# Designing a minibinder against a PPC domain protein

How can a small helical protein grip a surface where acidic and basic side chains crowd beside aromatic rings and exposed backbone? This site on a PPC domain-containing protein from Bacillota poses that problem to a 65-residue minibinder. All structures and outcomes here are computed, not measured in a laboratory.

Target sequence: MAEFGVQRVLMGRLRRGDDILEALAGLARQHGITTGWIQLLGAVERARLAFYEQAQQVYRDFTLDEPAEILAGTGNISRLAGSDEPFVHLHLTLGDGQGRAWGGHVLEGTRVFACEYAIWVLSGPALERHPDPETGLKLWRPA

Starting binder: GPEEILEALFKNGIMSAQSYDYYEQQVQSRAGGDPKKRKEYYAQYVAEFAKYLKEREKRKKKRNQ

Structure prediction before any mutation:
């Protein structure tokens, strides 16, 4: 494990029509966020999510092509090993108009209706994602 | 080629690191090391992302009107 301090907490709102993933990556870039934790809520106009097929080690994406509540949005900001670009890793739990829940790994194509966020900006060692042969994903190294 | 195009989209900040990683994962899982399949999947994903960019530009224009 690695130890981090909380440097500051950024609170704000994304714009209607923003791609949620691109907007969060843009915030990270604009504010020089190297490592962070994200919580958010609100609503989306539509979503594009992915599920990781663990046996096949491939993502299967799907679209919720209707408005939905953001019941929970949780993510983090780190780096791919060898890159300075912020890596925003975000999952959403969404509530549709019929009370059903949908969820998954967020992809570009998830469009904001209203989104209020908190980003805990962390200070400490760099968190880098490395290829993990066991899972086929790029992950932080285990403790 | 399409692999270099995808990488350039990421390195120039047009594509997020998360999406770049997603596309790289898909190519690796579906094509492995097969050069022909890799090229085909990269081309597919460049086209997929280009479609997304066109829709994003249309939304930007509507917001500015």
């Amino acid at each position: 494990m690695a130890e981090f301090g909380v440097q500051r907490v950024l609170m704000g709102r994304l714009r209607r029509g923003d791609d949620i993933l691109e907007a969060l990556a843009g915030l990270a870039r604009q504010h020089g966020i190297t490592t962070g934790w994200i919580q958010l809520l609100g609503a989306v106009e539509r979503a594009r999510l992915a599920f990781y097929e663990q046996a096949q080690q491939v993502y299967r994406d799907f679209t919720l092509d209707e408005p939905a509540e953001i019941l929970a949005g949780t993510g983090n900001i780190s780096r791919l090993a060898g890159s300075d670009e912020p890596f925003v890793h975000l999952h959403l739990t969404l509530g549709d108009g019929q009370g059903r829940a949908w969820g998954g790994h967020v992809l570009e194509g998830t469009r904001v209706f209203a989104c209020e966020y908190a980003i805990w900006v962390l200070s400490g060692p760099a968190l880098e994602r490395h290829p993990d042969p066991e899972t086929g994903l790029k992950l932080w190294r285990p403790a | 080629g399409p692999e270099e195009i995808l990488e350039a989209l990421f390195k120039n900040g047009i594509m997020s690191a998360q999406s770049y990683d997603y596309y790289e994962q898909q190519v690796q899982s579906r094509a492995g090391g097969d050069p022909k399949k890799r090229k085909e999947y990269y081309a597919q994903y460049v086209a997929e992302f280009a479609k997304y960019l066109k829709e994003r530009e249309k939304r930007k224009k509507k917001r500015n009107q």

## The binder's second and third helices

Trial 1. What do D21Q, E48P and R63F do together?

Prediction: The design ranks far worse, so the start remains the running best. The original residues form salt bridges with target K138, R48 and D18, respectively. The variant cannot be placed reliably, but lost charge pairs and a proline within a helix are plausible causes.

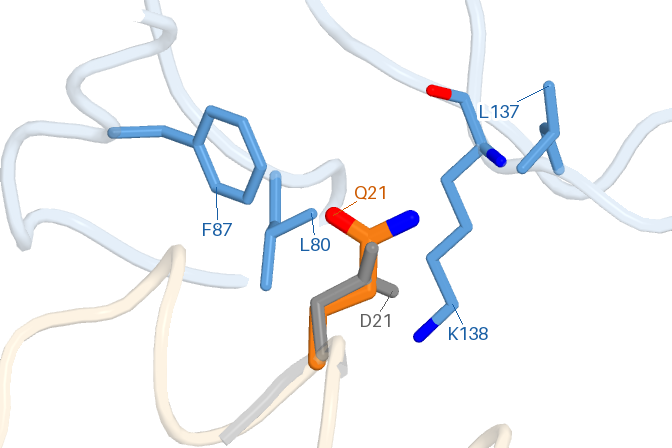
D21Q near target F87 and K138, with the old side chain gray, the new one orange and target residues blue. The close-ups each come from a single predicted structure, whose polar contacts are dashed; a bond that most other predictions lack is treated as absent in the text.

Trial 2. How does Q25Y fare?

Prediction: It ranks lower and is dropped. Glutamine hydrogen-bonds to target Y52 and the backbone of Q57 and G136. Tyrosine still lies against target Y59 but keeps only the G136 bond, perhaps because it is too bulky here.

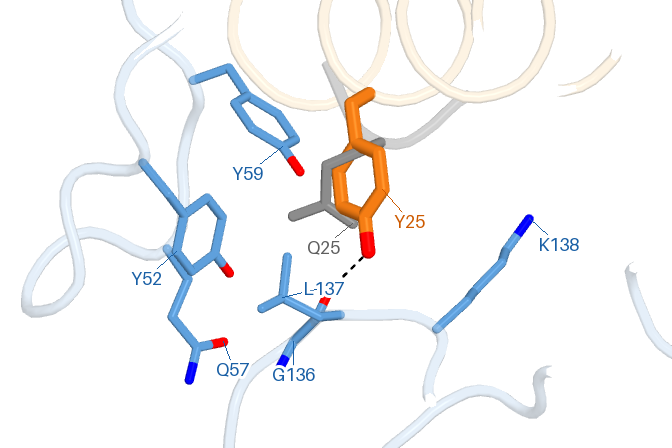
Q25Y among target Y52, Q57, Y59 and G136.

Trial 3. What comes of S19K, F49Y and R63Y?

Prediction: The set is predicted to be harmless, but is not adopted. Binder K19 loses serine's hydrogen bond to target E108 and approaches positive R48, while binder Y49 only grazes E108. Position 63 trades its bonds to target D18 and R16 for one to E45 and escapes repulsion from R15, so gains and losses may cancel.

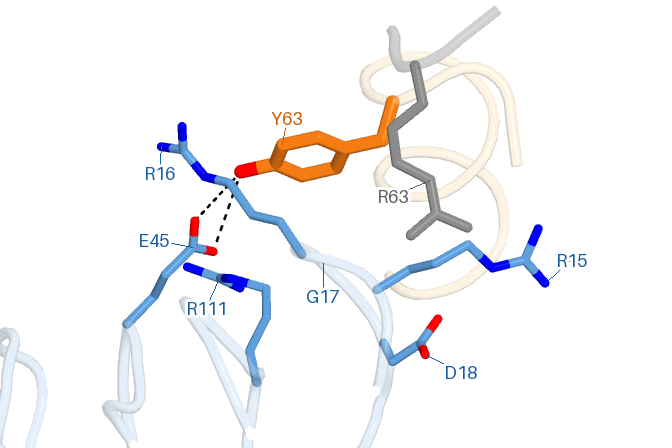
R63Y near target R15, G17, D18 and E45.

## The third helix and the target's charged loop

Trial 4. What is the effect of R59F?

Prediction: It is expected to enhance affinity and joins the running best. Arginine sits beside target R111, another positive charge, whereas phenylalanine rests on target G17. Relieving repulsion while covering the backbone that glycine leaves exposed probably explains the gain.

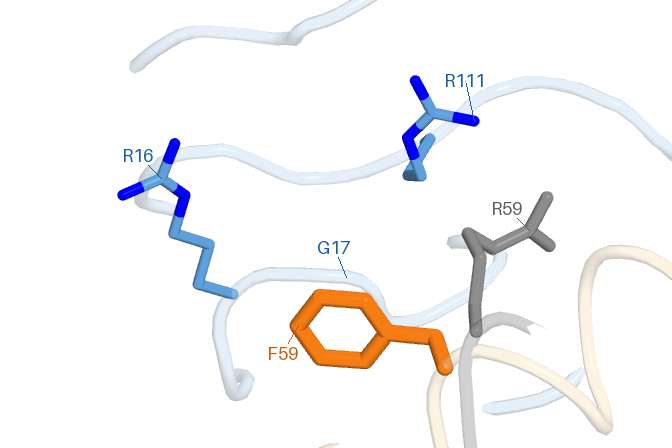
R59F beside target G17 and R111.

Trial 5. And K60W, one position along?

Prediction: This substitution ranks worse, and lysine stays. In the running best, K60 forms a salt bridge with target E22; tryptophan merely brushes target D18. The ring seems a poor exchange for that charge pair.

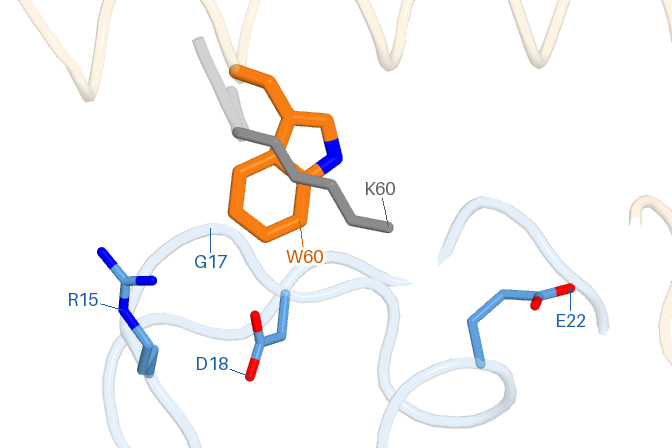
K60W near target D18 and E22.

Trial 6. How do A17D, F59W and K60N combine?

Prediction: They are predicted to be harmful and are discarded. Aspartate adds a hydrogen bond to target S83, and tryptophan one to the target's G17 backbone. However, asparagine gives up the bridge to target E22, and binder Q18 loses its bonds to target H105 and V106. No single substitution can be blamed.

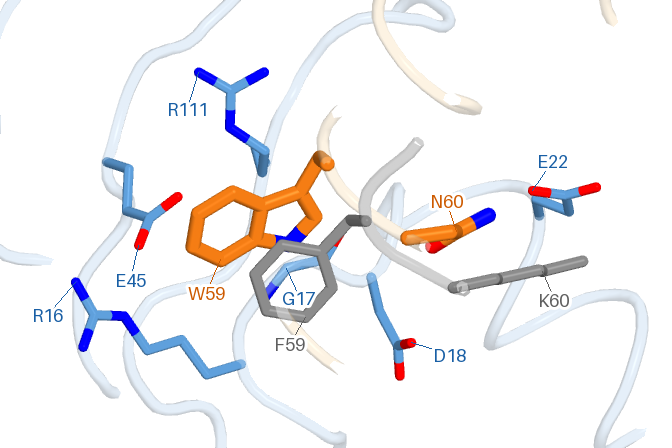
F59W and K60N near target G17, E22, E45 and R111.

## Along the target's strands

Trial 7. What does Q25H do?

Prediction: It ranks higher and is carried forward with F59. Histidine preserves the hydrogen bonds to the target backbone at Q57 and G136. It no longer hydrogen-bonds to target Y52, but nestles against that ring and target Y59. A compact polar ring apparently suits both the backbone and its aromatic neighbours.

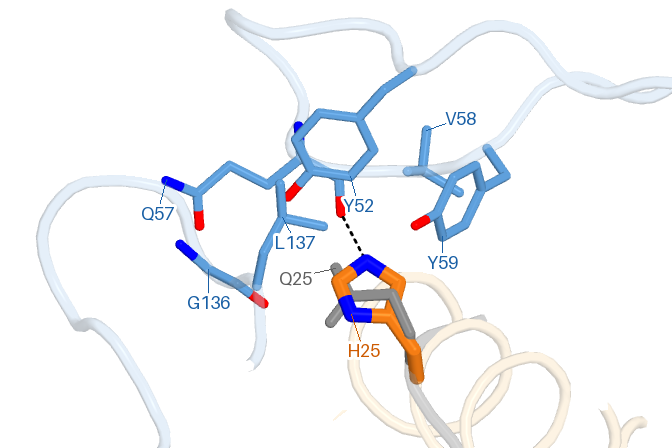
Q25H among target Y52, Q57, Y59 and G136.

Trial 8. What happens with E24L?

Prediction: The rank is essentially unchanged, and glutamate stays. Neither side chain makes lasting contact with the target, which probably explains the tolerance.

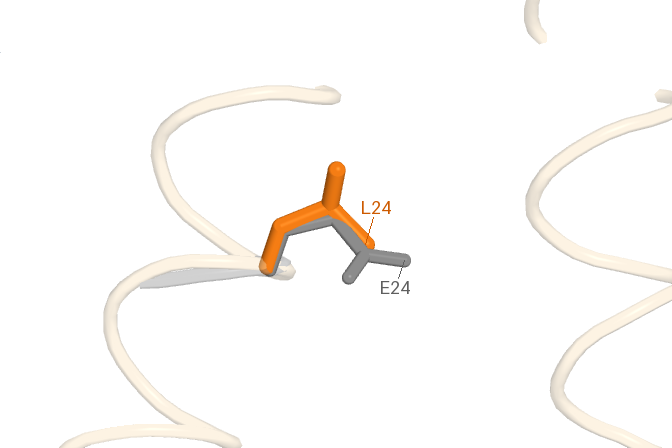
E24L, with no target residue close enough to draw.

Trial 9. How does Q18E compare?

Prediction: It ranks about level and is not kept. Glutamate retains contact with target L21 and F87 and the hydrogen bond to H105, but loses V88 and the V106 backbone bond. The remaining contacts may suffice.

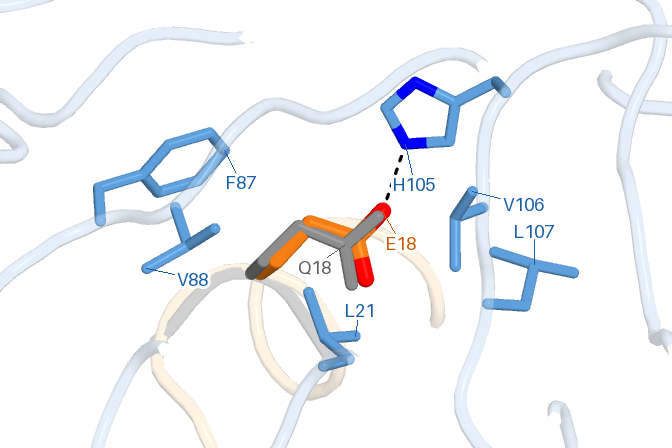
Q18E among target L21, F87, H105 and V106.

Trial 10. What follows from E48N?

Prediction: Affinity is expected to hold steady, and the running best stands. Glutamate pairs with target R48 but also lies near negative D61, while asparagine engages neither. Losing attraction and repulsion together may balance out.

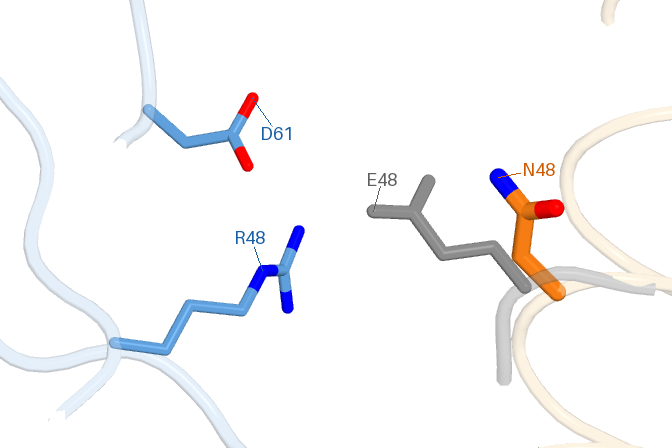
E48N near target R48 and D61.

Trial 11. Where do F10H, Q26L and F59Y leave the design?

Prediction: It ranks lower, so none is retained. Binder positions 10 and 59 keep their partners, target E85 and target G17 and R111, respectively. Leucine cannot reproduce glutamine's hydrogen bond to the backbone of target Y59, and binder S29 loses its bond to target Q57. A looser hold on this strand is a plausible cause, though Q26L is not tested alone.

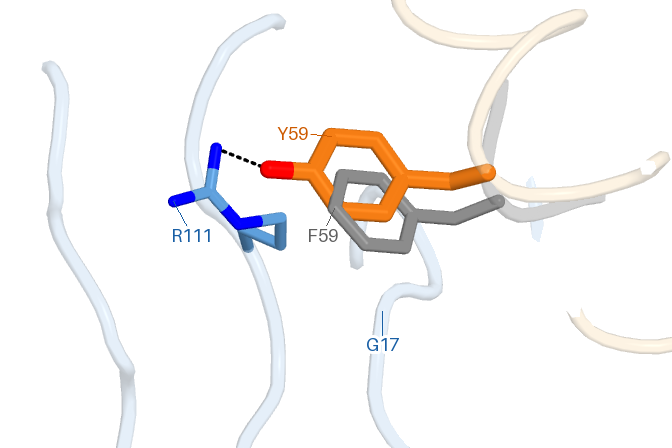
Binder substitution F59Y beside target G17 and R111.

Trial 12. What about H25Y, R56H and R63K?

Prediction: The combination is expected to reduce affinity greatly and is set aside. Tyrosine keeps histidine's backbone bonds and adds a bond to target Y52. But binder H56 and K63 disengage, giving up the arginines' salt bridges to target E22, E108 and D18. Those losses probably matter, although tyrosine, which ranks lower alone in trial 2, may contribute.

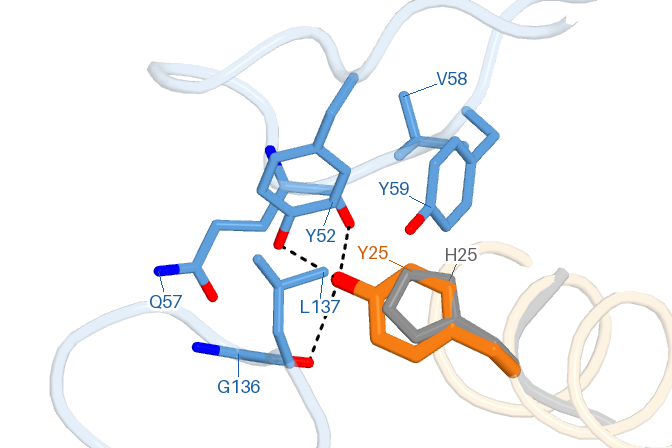
H25Y among target Y52, Q57, Y59 and G136.

## Around the binder's first helix and loop

Trial 13. How does the site respond to Q18M?

Prediction: The substitution is predicted to be harmless, though glutamine stays. Methionine gives up the hydrogen bonds to target H105 and V106 but fits among L21, F87, V88, H105 and L107. Nonpolar contact may compensate in this largely hydrophobic pocket.

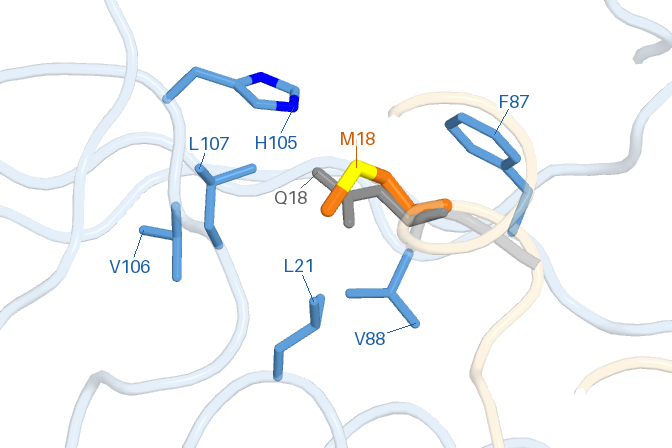
Q18M among target L21, F87, V88, H105 and L107.

Trial 14. What results from S16V, Y52I and R56K?

Prediction: This design ranks better and becomes the running best. Serine hydrogen-bonds to target E22; valine instead settles against L21, E22, A25 and E108, bonding to E108 through its own backbone. Binder I52 still touches target R48 and E108 but lacks tyrosine's hydrogen bond, and binder K56 preserves the bridges to target E22 and E108. Valine's added packing may drive the gain, but no variant isolates it.

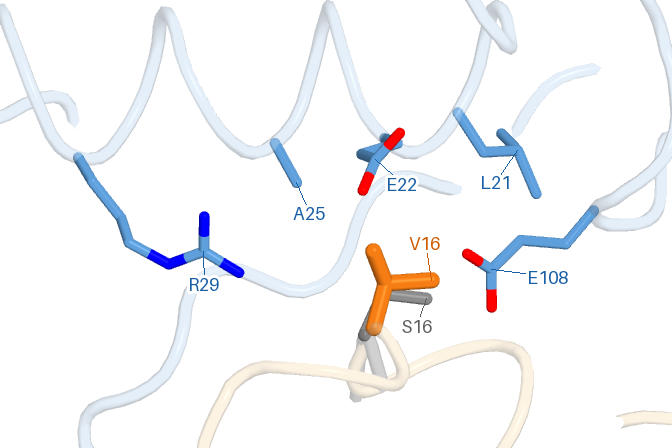
S16V near target L21, E22, A25 and E108.

Trial 15. How does S19T perform?

Prediction: It ranks much the same, and serine stays. Both side chains touch and hydrogen-bond to target E108, so the extra methyl group seems to add little.

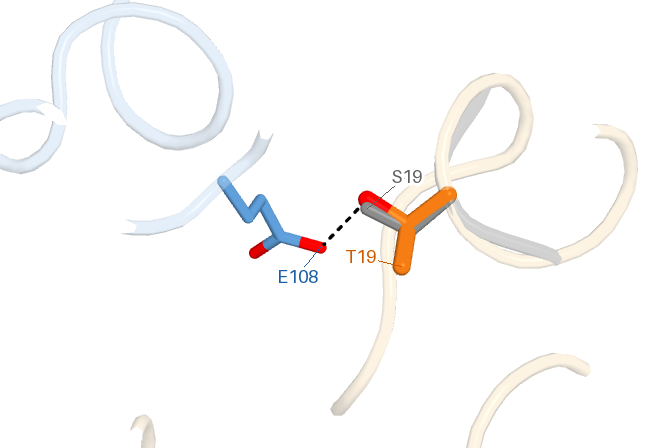
S19T beside target E108.

Trial 16. What does F10Y change?

Prediction: It is predicted to be neutral and is not adopted. Both rings lean on target E85, and tyrosine adds a hydrogen bond to target S83. The contacts do not explain why this brings no gain.

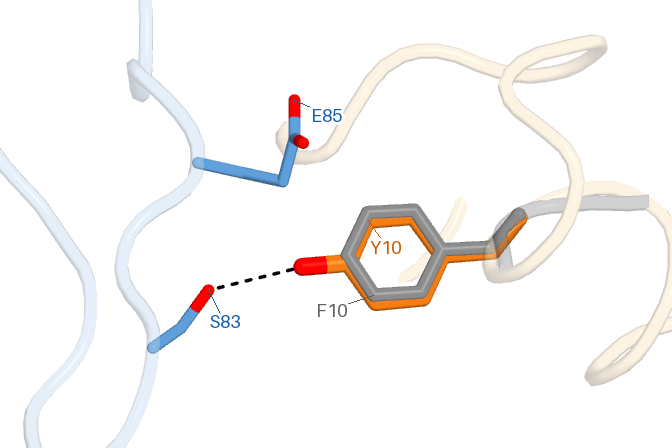
F10Y near target S83 and E85.

## The whole interface

The best design overall carries S16V, Q25H, Y52I, R56K and R59F. It ranks far higher than the start, and its interface is modelled with confidence.

Final binder: GPEEILEALFKNGIMVAQSYDYYEHQVQSRAGGDPKKRKEYYAQYVAEFAKILKEKEKFKKKRNQ

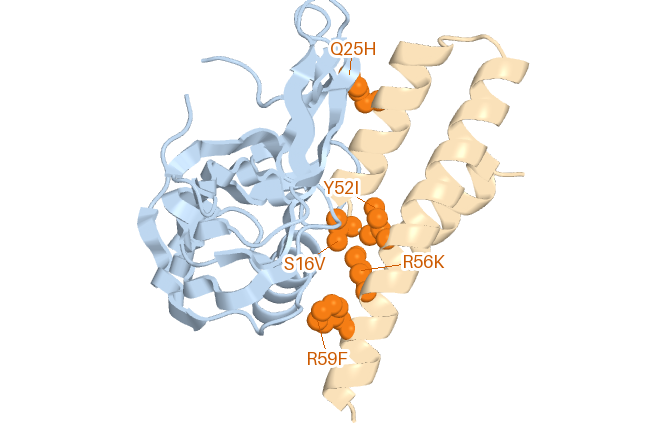
The final complex, with the target pale blue, the binder pale orange and side chains that differ from the start as orange spheres.

Along the target's strands, the predictions favor binder side chains that hydrogen-bond to exposed backbone: a compact polar ring at H25, supported by Q26 and S29. Binder Y22 covers target Y59 and L107, and binder D21 pairs with target K138. Position 18 accepts glutamine, glutamate or methionine, and position 19 either serine or threonine.

At the target's charged patch, they favor a neutral phenyl ring at binder position 59, with positive side chains at 56, 60 and 63 that reach target E22, E108 and D18. Branched nonpolar residues at binder positions 16 and 52 are favored as a set with K56.

The predictions argue against tyrosine at binder position 25, a positive charge beside target R111, and giving up binder K60's salt bridge. Less directly, the combined substitutions warn against proline in the third helix and against shedding the other salt bridges to the acidic patch or the hydrogen bonds to the target's backbone.